Engineer: The starting design is a 75-residue helical minibinder against a macro domain-containing protein from Actinomycetota.

Target: MKLRTVVGDLAGQPADAVVRVVPPPRRRRTPDDELGLLRAAGPQALAAFTELLALSHPAGLPAGQAVSTTAGTLPARWLLHVAAPQYDVRVDREHLLSAAYRSVLAVADALGARTLALTPIGMTQPYWPLDVATRVALTTLPNTPTRVREATLVVRTPAALDVVAAALAR

Starting design: SLEEYERKQEEAYARYAEIQKEFDAFNPGPEAAKEFKKLLAIQQYVANTIEGGEYELALDVLESIQKRFNALVAQ

Predicted starting complex, target first:
Amino acid sequence: MKLRTVVGDLAGQPADAVVRVVPPPRRRRTPDDELGLLRAAGPQALAAFTELLALSHPAGLPAGQAVSTTAGTLPARWLLHVAAPQYDVRVDREHLLSAAYRSVLAVADALGARTLALTPIGMTQPYWPLDVATRVALTTLPNTPTRVREATLVVRTPAALDVVAAALAR
Amino acid sequence: SLEEYERKQEEAYARYAEIQKEFDAFNPGPEAAKEFKKLLAIQQYVANTIEGGEYELALDVLESIQKRFNALVAQ
Repeated sequence: MKLRTVVGDLAGQPADAVVRVVPPPRRRRTPDDELGLLRAAGPQALAAFTELLALSHPAGLPAGQAVSTTAGTLPARWLLHVAAPQYDVRVDREHLLSAAYRSVLAVADALGARTLALTPIGMTQPYWPLDVATRVALTTLPNTPTRVREATLVVRTPAALDVVAAALAR
Repeated sequence: SLEEYERKQEEAYARYAEIQKEFDAFNPGPEAAKEFKKLLAIQQYVANTIEGGEYELALDVLESIQKRFNALVAQ
């Protein structure tokens, strides 16, 4: 799999599938950018996602699992929704973060998606340390058997790009 | 902000209660029963979302529920 990185808005990134993070259940926080990609996909994608969860995952999507819907108005065919594990300094959950990537790739393979666009899982939420989120992405994506040929890692800042690009060069 | 978070919280609970009141008053015929059962499941998803403190998501879903319910009632 080819990995590349860009600074940009994930909602505008063309790909066969675009990946968003589903927040962990039972979190108390200010609502923020976690809805941004789902809102940009439009009302049909929102309805498909909420119906899928209500009927198939009434207790919420377990950490490390992914599901797919229409991408709605995004420049993609599919929107992949992945439940990322919460970072905890006291409990090593990296295996669940790696499982999240493997689940995304398994869903992408089942759909016949060959290109992905995503922000490294955990980089924006649920806020993992930048170096850990980067390392897990760059370790798991290229080492997982898949028919996905390219993943574009989309980051919001030049500082995050520098971290990802430096890790890619190693 | 905390103020915006608290406003969204109050709005989410109010919109949920309004839609629940409409659901309690609705008696679906045979052709509406399948869609209404889905809306009841999605309303429970919203209750869980509100309990988890995700008020903006809950409000977005409640808007979707309202539109689908209005279309269902209009049939």

How does it sit?

Analyst: All structures and binding outcomes here are computed, not measured. On binder helix 2, K38, I42 and Y45 lie along the target helix carrying T50, E51, L53 and A54. On helix 3, L57 and V61 touch target L35 and T50, while E56 and D60 pair with target R39, and R68 with target E51. Binder Y5 and E54 reach the target loop spanning P23 to P31.

Engineer: What does I42->M/E51->D do? Both are on binder helix 2, where I42 rests on target E51 and A54, and the binder's own E51 has no steady partner.

Analyst: It brings a large predicted loss, and the mutant has no reliable placement. Flexible methionine may fit less snugly than isoleucine, or aspartate may weaken the helix.

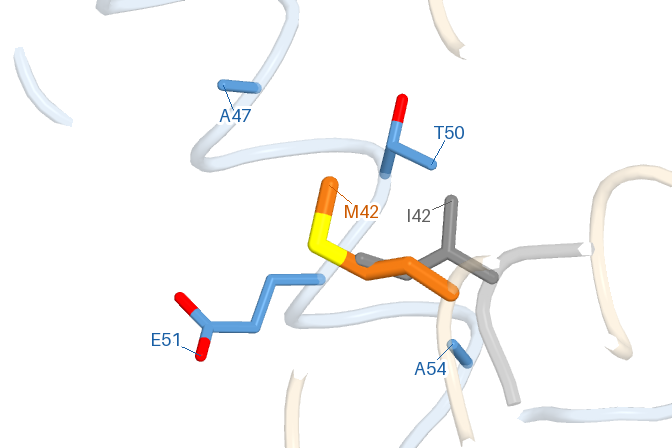
I42->M near target T50, E51 and A54, with the old side chain gray, the new one orange and target residues blue. Dashes in these pictures mark polar contacts in a single prediction; a bond that most other predictions lack is treated as absent in the text.

Engineer: And Y5->R/V61->M? Y5, on helix 1, lies against target R29, T30 and P31, and V61 against T50.

Analyst: That scores below the baseline, with an uncertain pose. An arginine beside the target's arginine-rich loop could be repelled, though the methionine may also contribute.

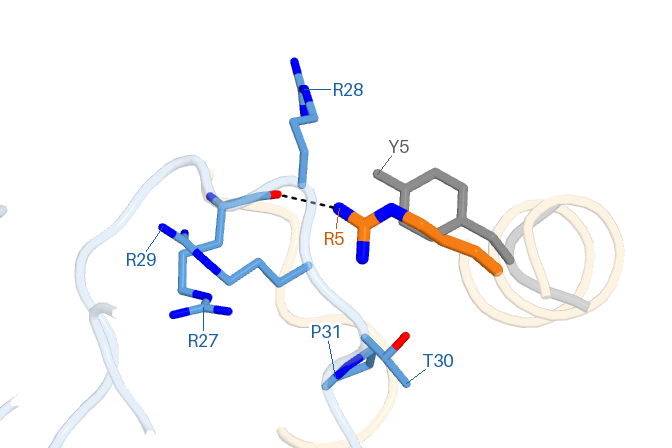
Y5->R beside target R27, R28, R29, T30 and P31.

Engineer: Y5->H/E56->M alters that same loop contact, along with a salt bridge to target R39.

Analyst: The pair is computed to be strongly unfavorable, and no clear binding mode emerges. Histidine offers a smaller ring and methionine has no charge to pair with R39, so either could matter.

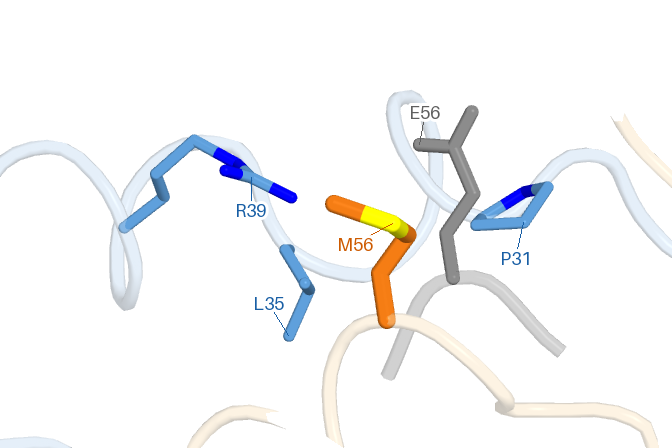
E56->M near target P31, L35 and R39.

Engineer: What about binder E51->F/Y55->M, on helices 2 and 3? Neither original residue consistently touches the target.

Analyst: The mutant scores far below the baseline and cannot be placed with confidence. The known contacts don't explain why.

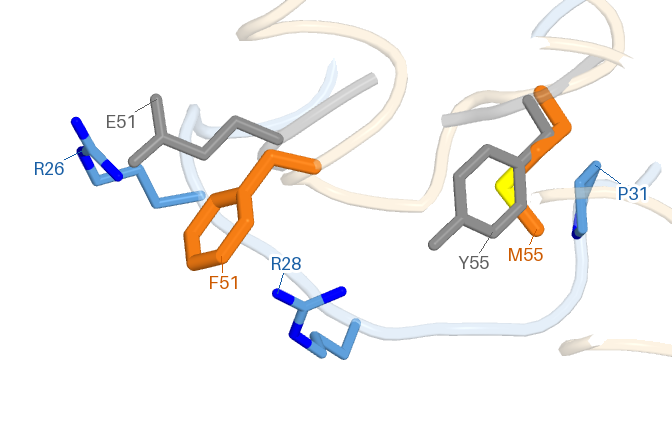
E51->F/Y55->M overlaid on the baseline pose, near target R26, R28 and P31.

Engineer: I42->L/E51->T revisits the binder's contact with target E51 and A54, plus its unpartnered glutamate.

Analyst: The predicted loss is large, and the pose is doubtful. Leucine is as hydrophobic as isoleucine but branches farther out, which may spoil the fit. Threonine is also a poorer helix former than glutamate.

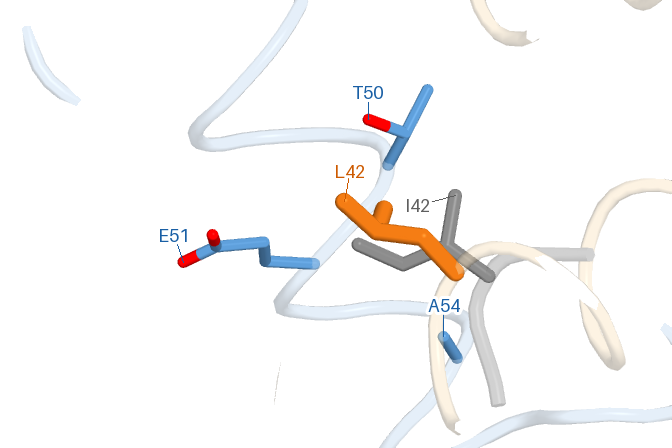
I42->L facing target T50, E51 and A54.

Engineer: Suppose the binder gets E51->D/E56->K, changing that free glutamate and the one paired with target R39.

Analyst: This is computed to be highly unfavorable, with no dependable pose. Lysine puts a positive charge next to R39, a plausible cause, though the aspartate is not tested alone.

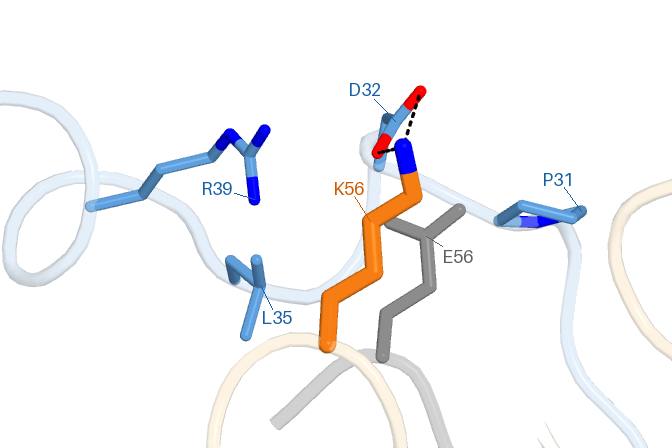
E56->K near target P31, D32, L35 and R39.

Engineer: How does Y55->N/D60->S fare? Y55 lacks a steady contact, and D60 pairs with target R39.

Analyst: It scores well below the baseline, and its position on the target is unresolved. Serine cannot form the salt bridge, which may account for part of that.

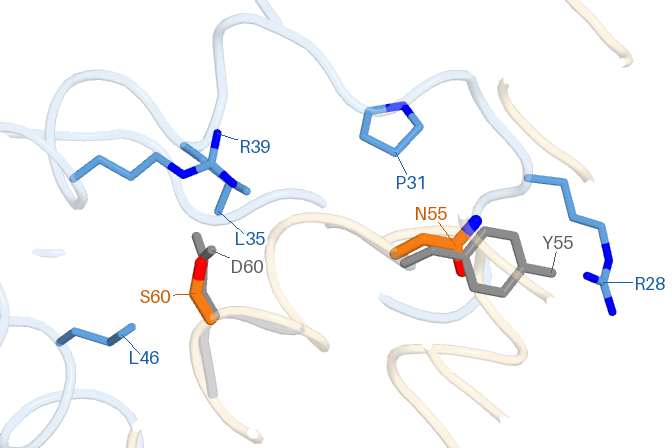
Y55->N/D60->S overlaid on the baseline pose, near target R28, P31, L35, R39 and L46.

Engineer: E56->D/R68->Y involves the helix 3 salt bridges to target R39 and E51, respectively.

Analyst: A large predicted loss follows, without a trustworthy pose. Aspartate keeps the charge but may not reach as well, and tyrosine gives up the charge that complements target E51.

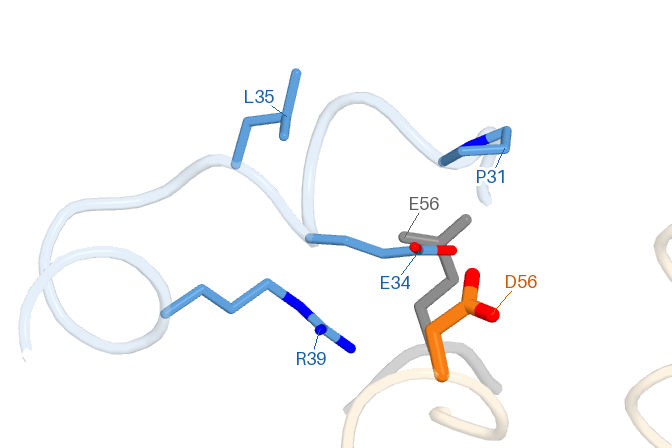
E56->D near target P31, E34, L35 and R39.

Engineer: And K38->H/E56->P? K38 both leans on and pairs with target E51, while E56 pairs with R39.

Analyst: That mutant scores far below the baseline, with no settled placement. Proline removes the acid facing R39 and may distort the start of helix 3. The histidine's share is unknown.

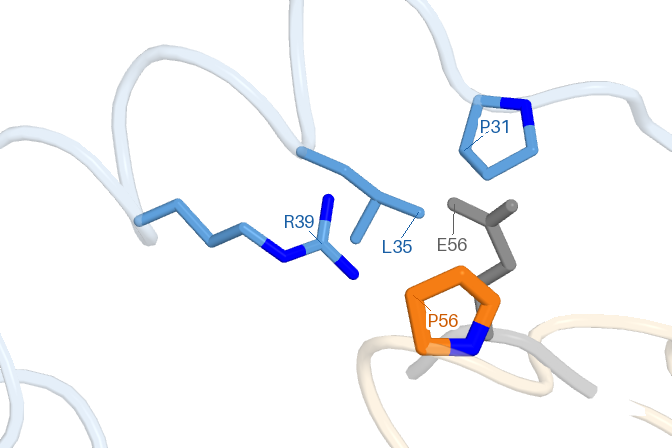
E56->P near target P31, L35 and R39.

Engineer: What happens with E54->Q/L57->F? E54, in a binder loop, touches target P23 and lies near the like-charged E34. L57 touches target L35.

Analyst: There is a large predicted gain, and this mutant becomes the baseline. Q54 hydrogen-bonds to the backbone of target P23, and F57 nestles among target L35, L38, L46, F49 and T50. The ring probably fills a hydrophobic pocket that leucine only skims, while the neutral amide relieves repulsion from E34. Their separate contributions are unknown.

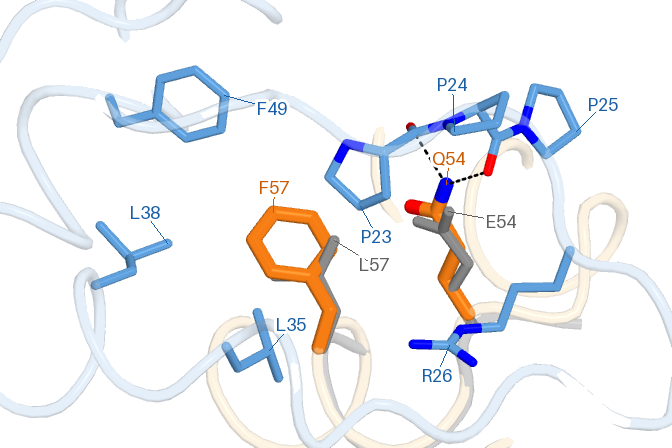
E54->Q/L57->F among target P23, P24, P25, R26, L35, L38 and F49.

Engineer: From there, take L2->V/N48->A. L2, on helix 1, grazes target R29, and N48, on helix 2, hydrogen-bonds to the backbone of target P58.

Analyst: It is computed to be very unfavorable. Neither new residue holds a contact, and binder K38 no longer packs against target E51. Alanine cannot replace the side-chain hydrogen bond, which may loosen helix 2's seating.

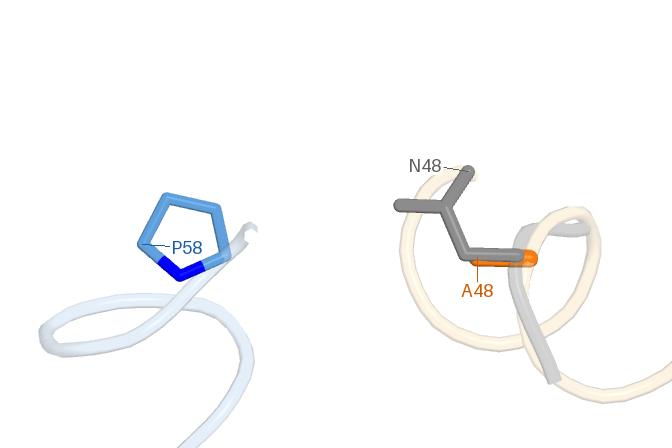
N48->A next to target P58.

Engineer: What about Y45->W/R68->Y? In this baseline Y45 covers target L53 and A54, and R68 pairs with target E51.

Analyst: The mutant scores far lower than the baseline, and its pose is unreliable. Tryptophan may be too bulky there, and the salt bridge is again given up.

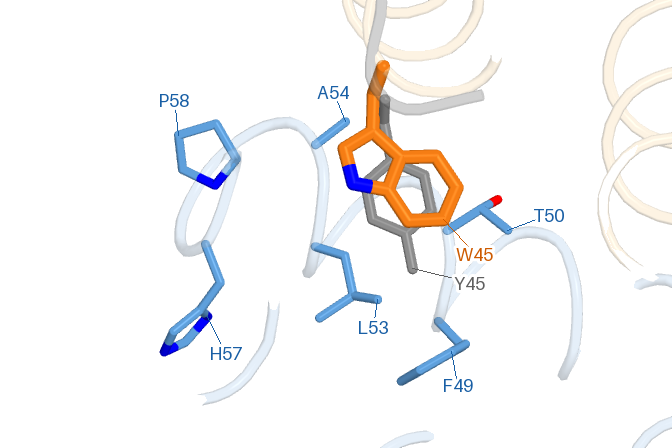
Y45->W near target F49, T50, L53, A54, H57 and P58.

Engineer: In A41->G/E56->Q, the helix 2 alanine just brushes target A54 and L55, and E56 is a partner of target R39.

Analyst: The result is a large predicted loss, with no convincing placement. Glutamine keeps glutamate's size without its charge, but glycine can destabilize a helix, so the charge alone cannot be blamed.

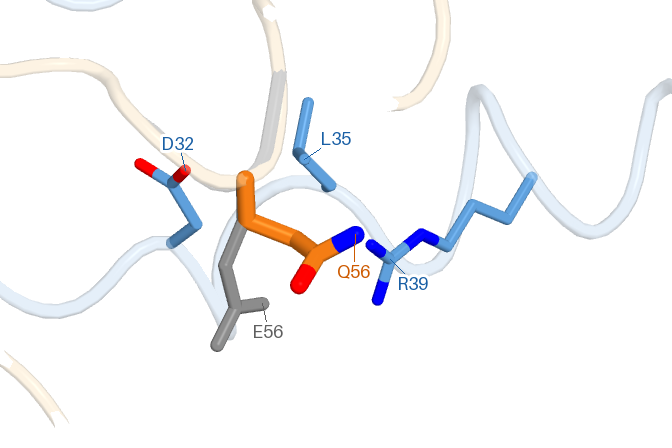
E56->Q overlaid on the baseline pose, near target D32, L35 and R39.

Engineer: L2->I/A41->E changes residues in only light contact, with target R29 and with A54 and L55.

Analyst: It is computed to be strongly unfavorable. I2 has no stable contact, and E41 only skims target A54. Binder Y45 picks up target P58, but K38 loses its packing on target E51, and I42 on A54. A larger, charged residue facing this nonpolar spot may shift helix 2.

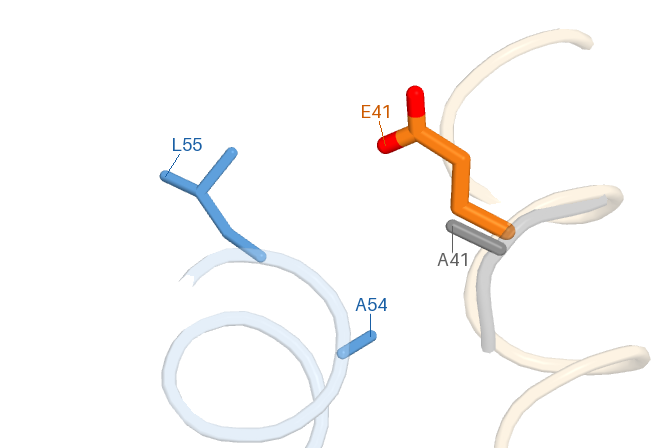
A41->E beside target A54 and L55.

Engineer: And Y45->V/E56->K, at the ring on target L53 and A54 and the acid paired with R39?

Analyst: That scores far below the baseline, leaving the pose in doubt. Valine probably covers too little surface, and lysine would repel R39.

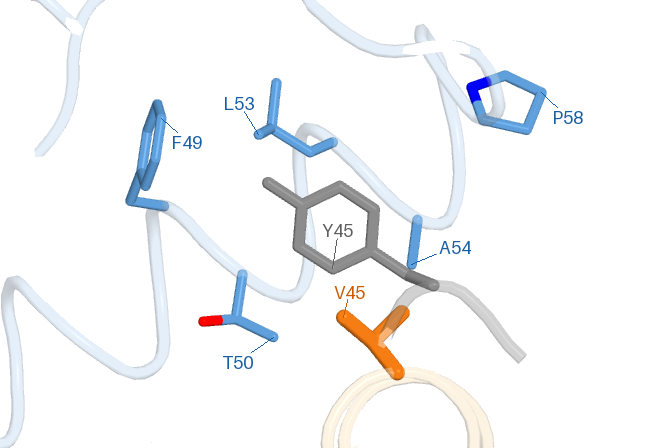
Y45->V near target F49, T50, L53, A54 and P58.

Engineer: How about L2->E/K38->I? L2 grazes target R29, and K38 has both packing and a salt bridge with target E51.

Analyst: The pair is computed to be favorable and becomes the baseline. E2 forms a salt bridge with target R29, while I38 keeps the packing on target E51 without the charge pair. An acid likely suits the basic loop, and nonpolar contact may suffice at position 38, though neither change is isolated.

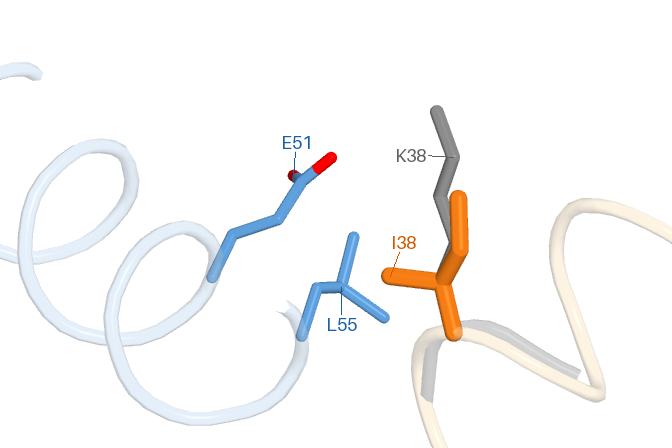
K38->I beside target E51 and L55.

Engineer: Consider E2->F/I42->L. E2 now pairs with target R29, and I42 sits on target T50, E51 and A54.

Analyst: It gives a predicted loss. F2 lies against R29 without a salt bridge, and L42 keeps T50 and A54 but loses target E51. Both the charge pair and isoleucine's shape may be missed.

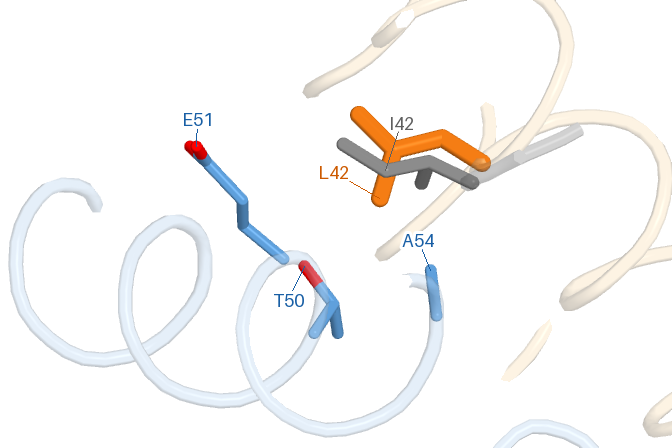
I42->L against target T50, E51 and A54.

Engineer: What does Y45->S/R68->K do? Y45 here spans target T50, L53 and A54, and R68 pairs with target E51.

Analyst: The predicted loss is large, and no firm pose emerges. Serine removes the ring's packing surface. Lysine stays positive but may not match arginine's reach and hydrogen bonding.

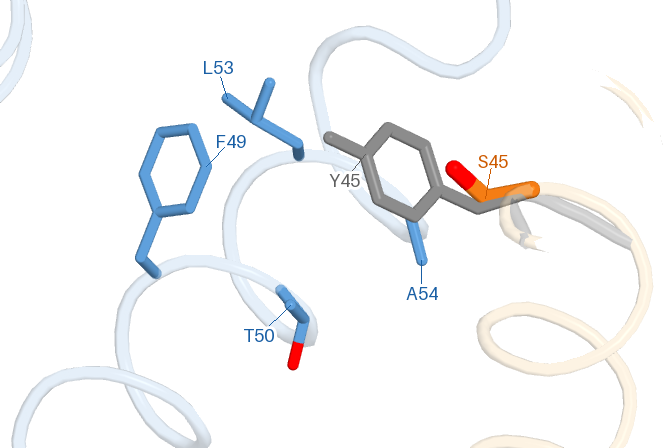
Y45->S overlaid on the baseline pose, near target F49, T50, L53 and A54.

Engineer: Which design is best overall?

Analyst: The one carrying L2->E/K38->I/E54->Q/L57->F, which scores far above the start and has a confidently predicted interface.

Final design: SEEEYERKQEEAYARYAEIQKEFDAFNPGPEAAKEFKILLAIQQYVANTIEGGQYEFALDVLESIQKRFNALVAQ

Its model also shows a backbone hydrogen bond between binder G52 and target R26, while Q54's bond to target P23 is no longer among the steady contacts.

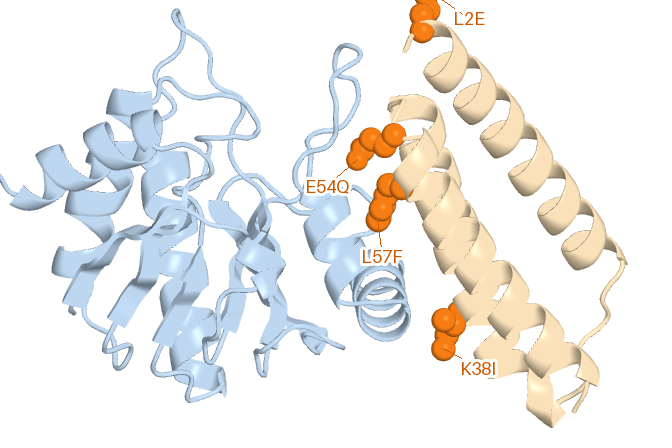
The final complex, with the target pale blue, the binder pale orange and side chains that differ from the start as orange spheres.

Engineer: So what does this target want from a binder?

Analyst: The predictions favor a hydrophobic center with complementary charges around it, although paired changes make each preference an inference. Binder F57 supplies an aromatic ring to the pocket at target L35, L38, L46, F49 and T50. Binder I38, I42, Y45 and V61 cover the target helix from T50 to A54, and Y5 rests on target R29. Around them, binder E2 meets target R29, E56 and D60 meet R39, and R68 meets target E51. A neutral amide at binder position 54 avoids placing an acid near target E34.

The predictions argue against positive charges facing target R39 or the arginine-rich loop, and against giving up the acids at binder 56 and 60 or the arginine at 68. They also favor keeping binder A41 and N48, and the particular shapes of I42 and Y45, since mutants with even chemically similar replacements at 42 and 45 score lower.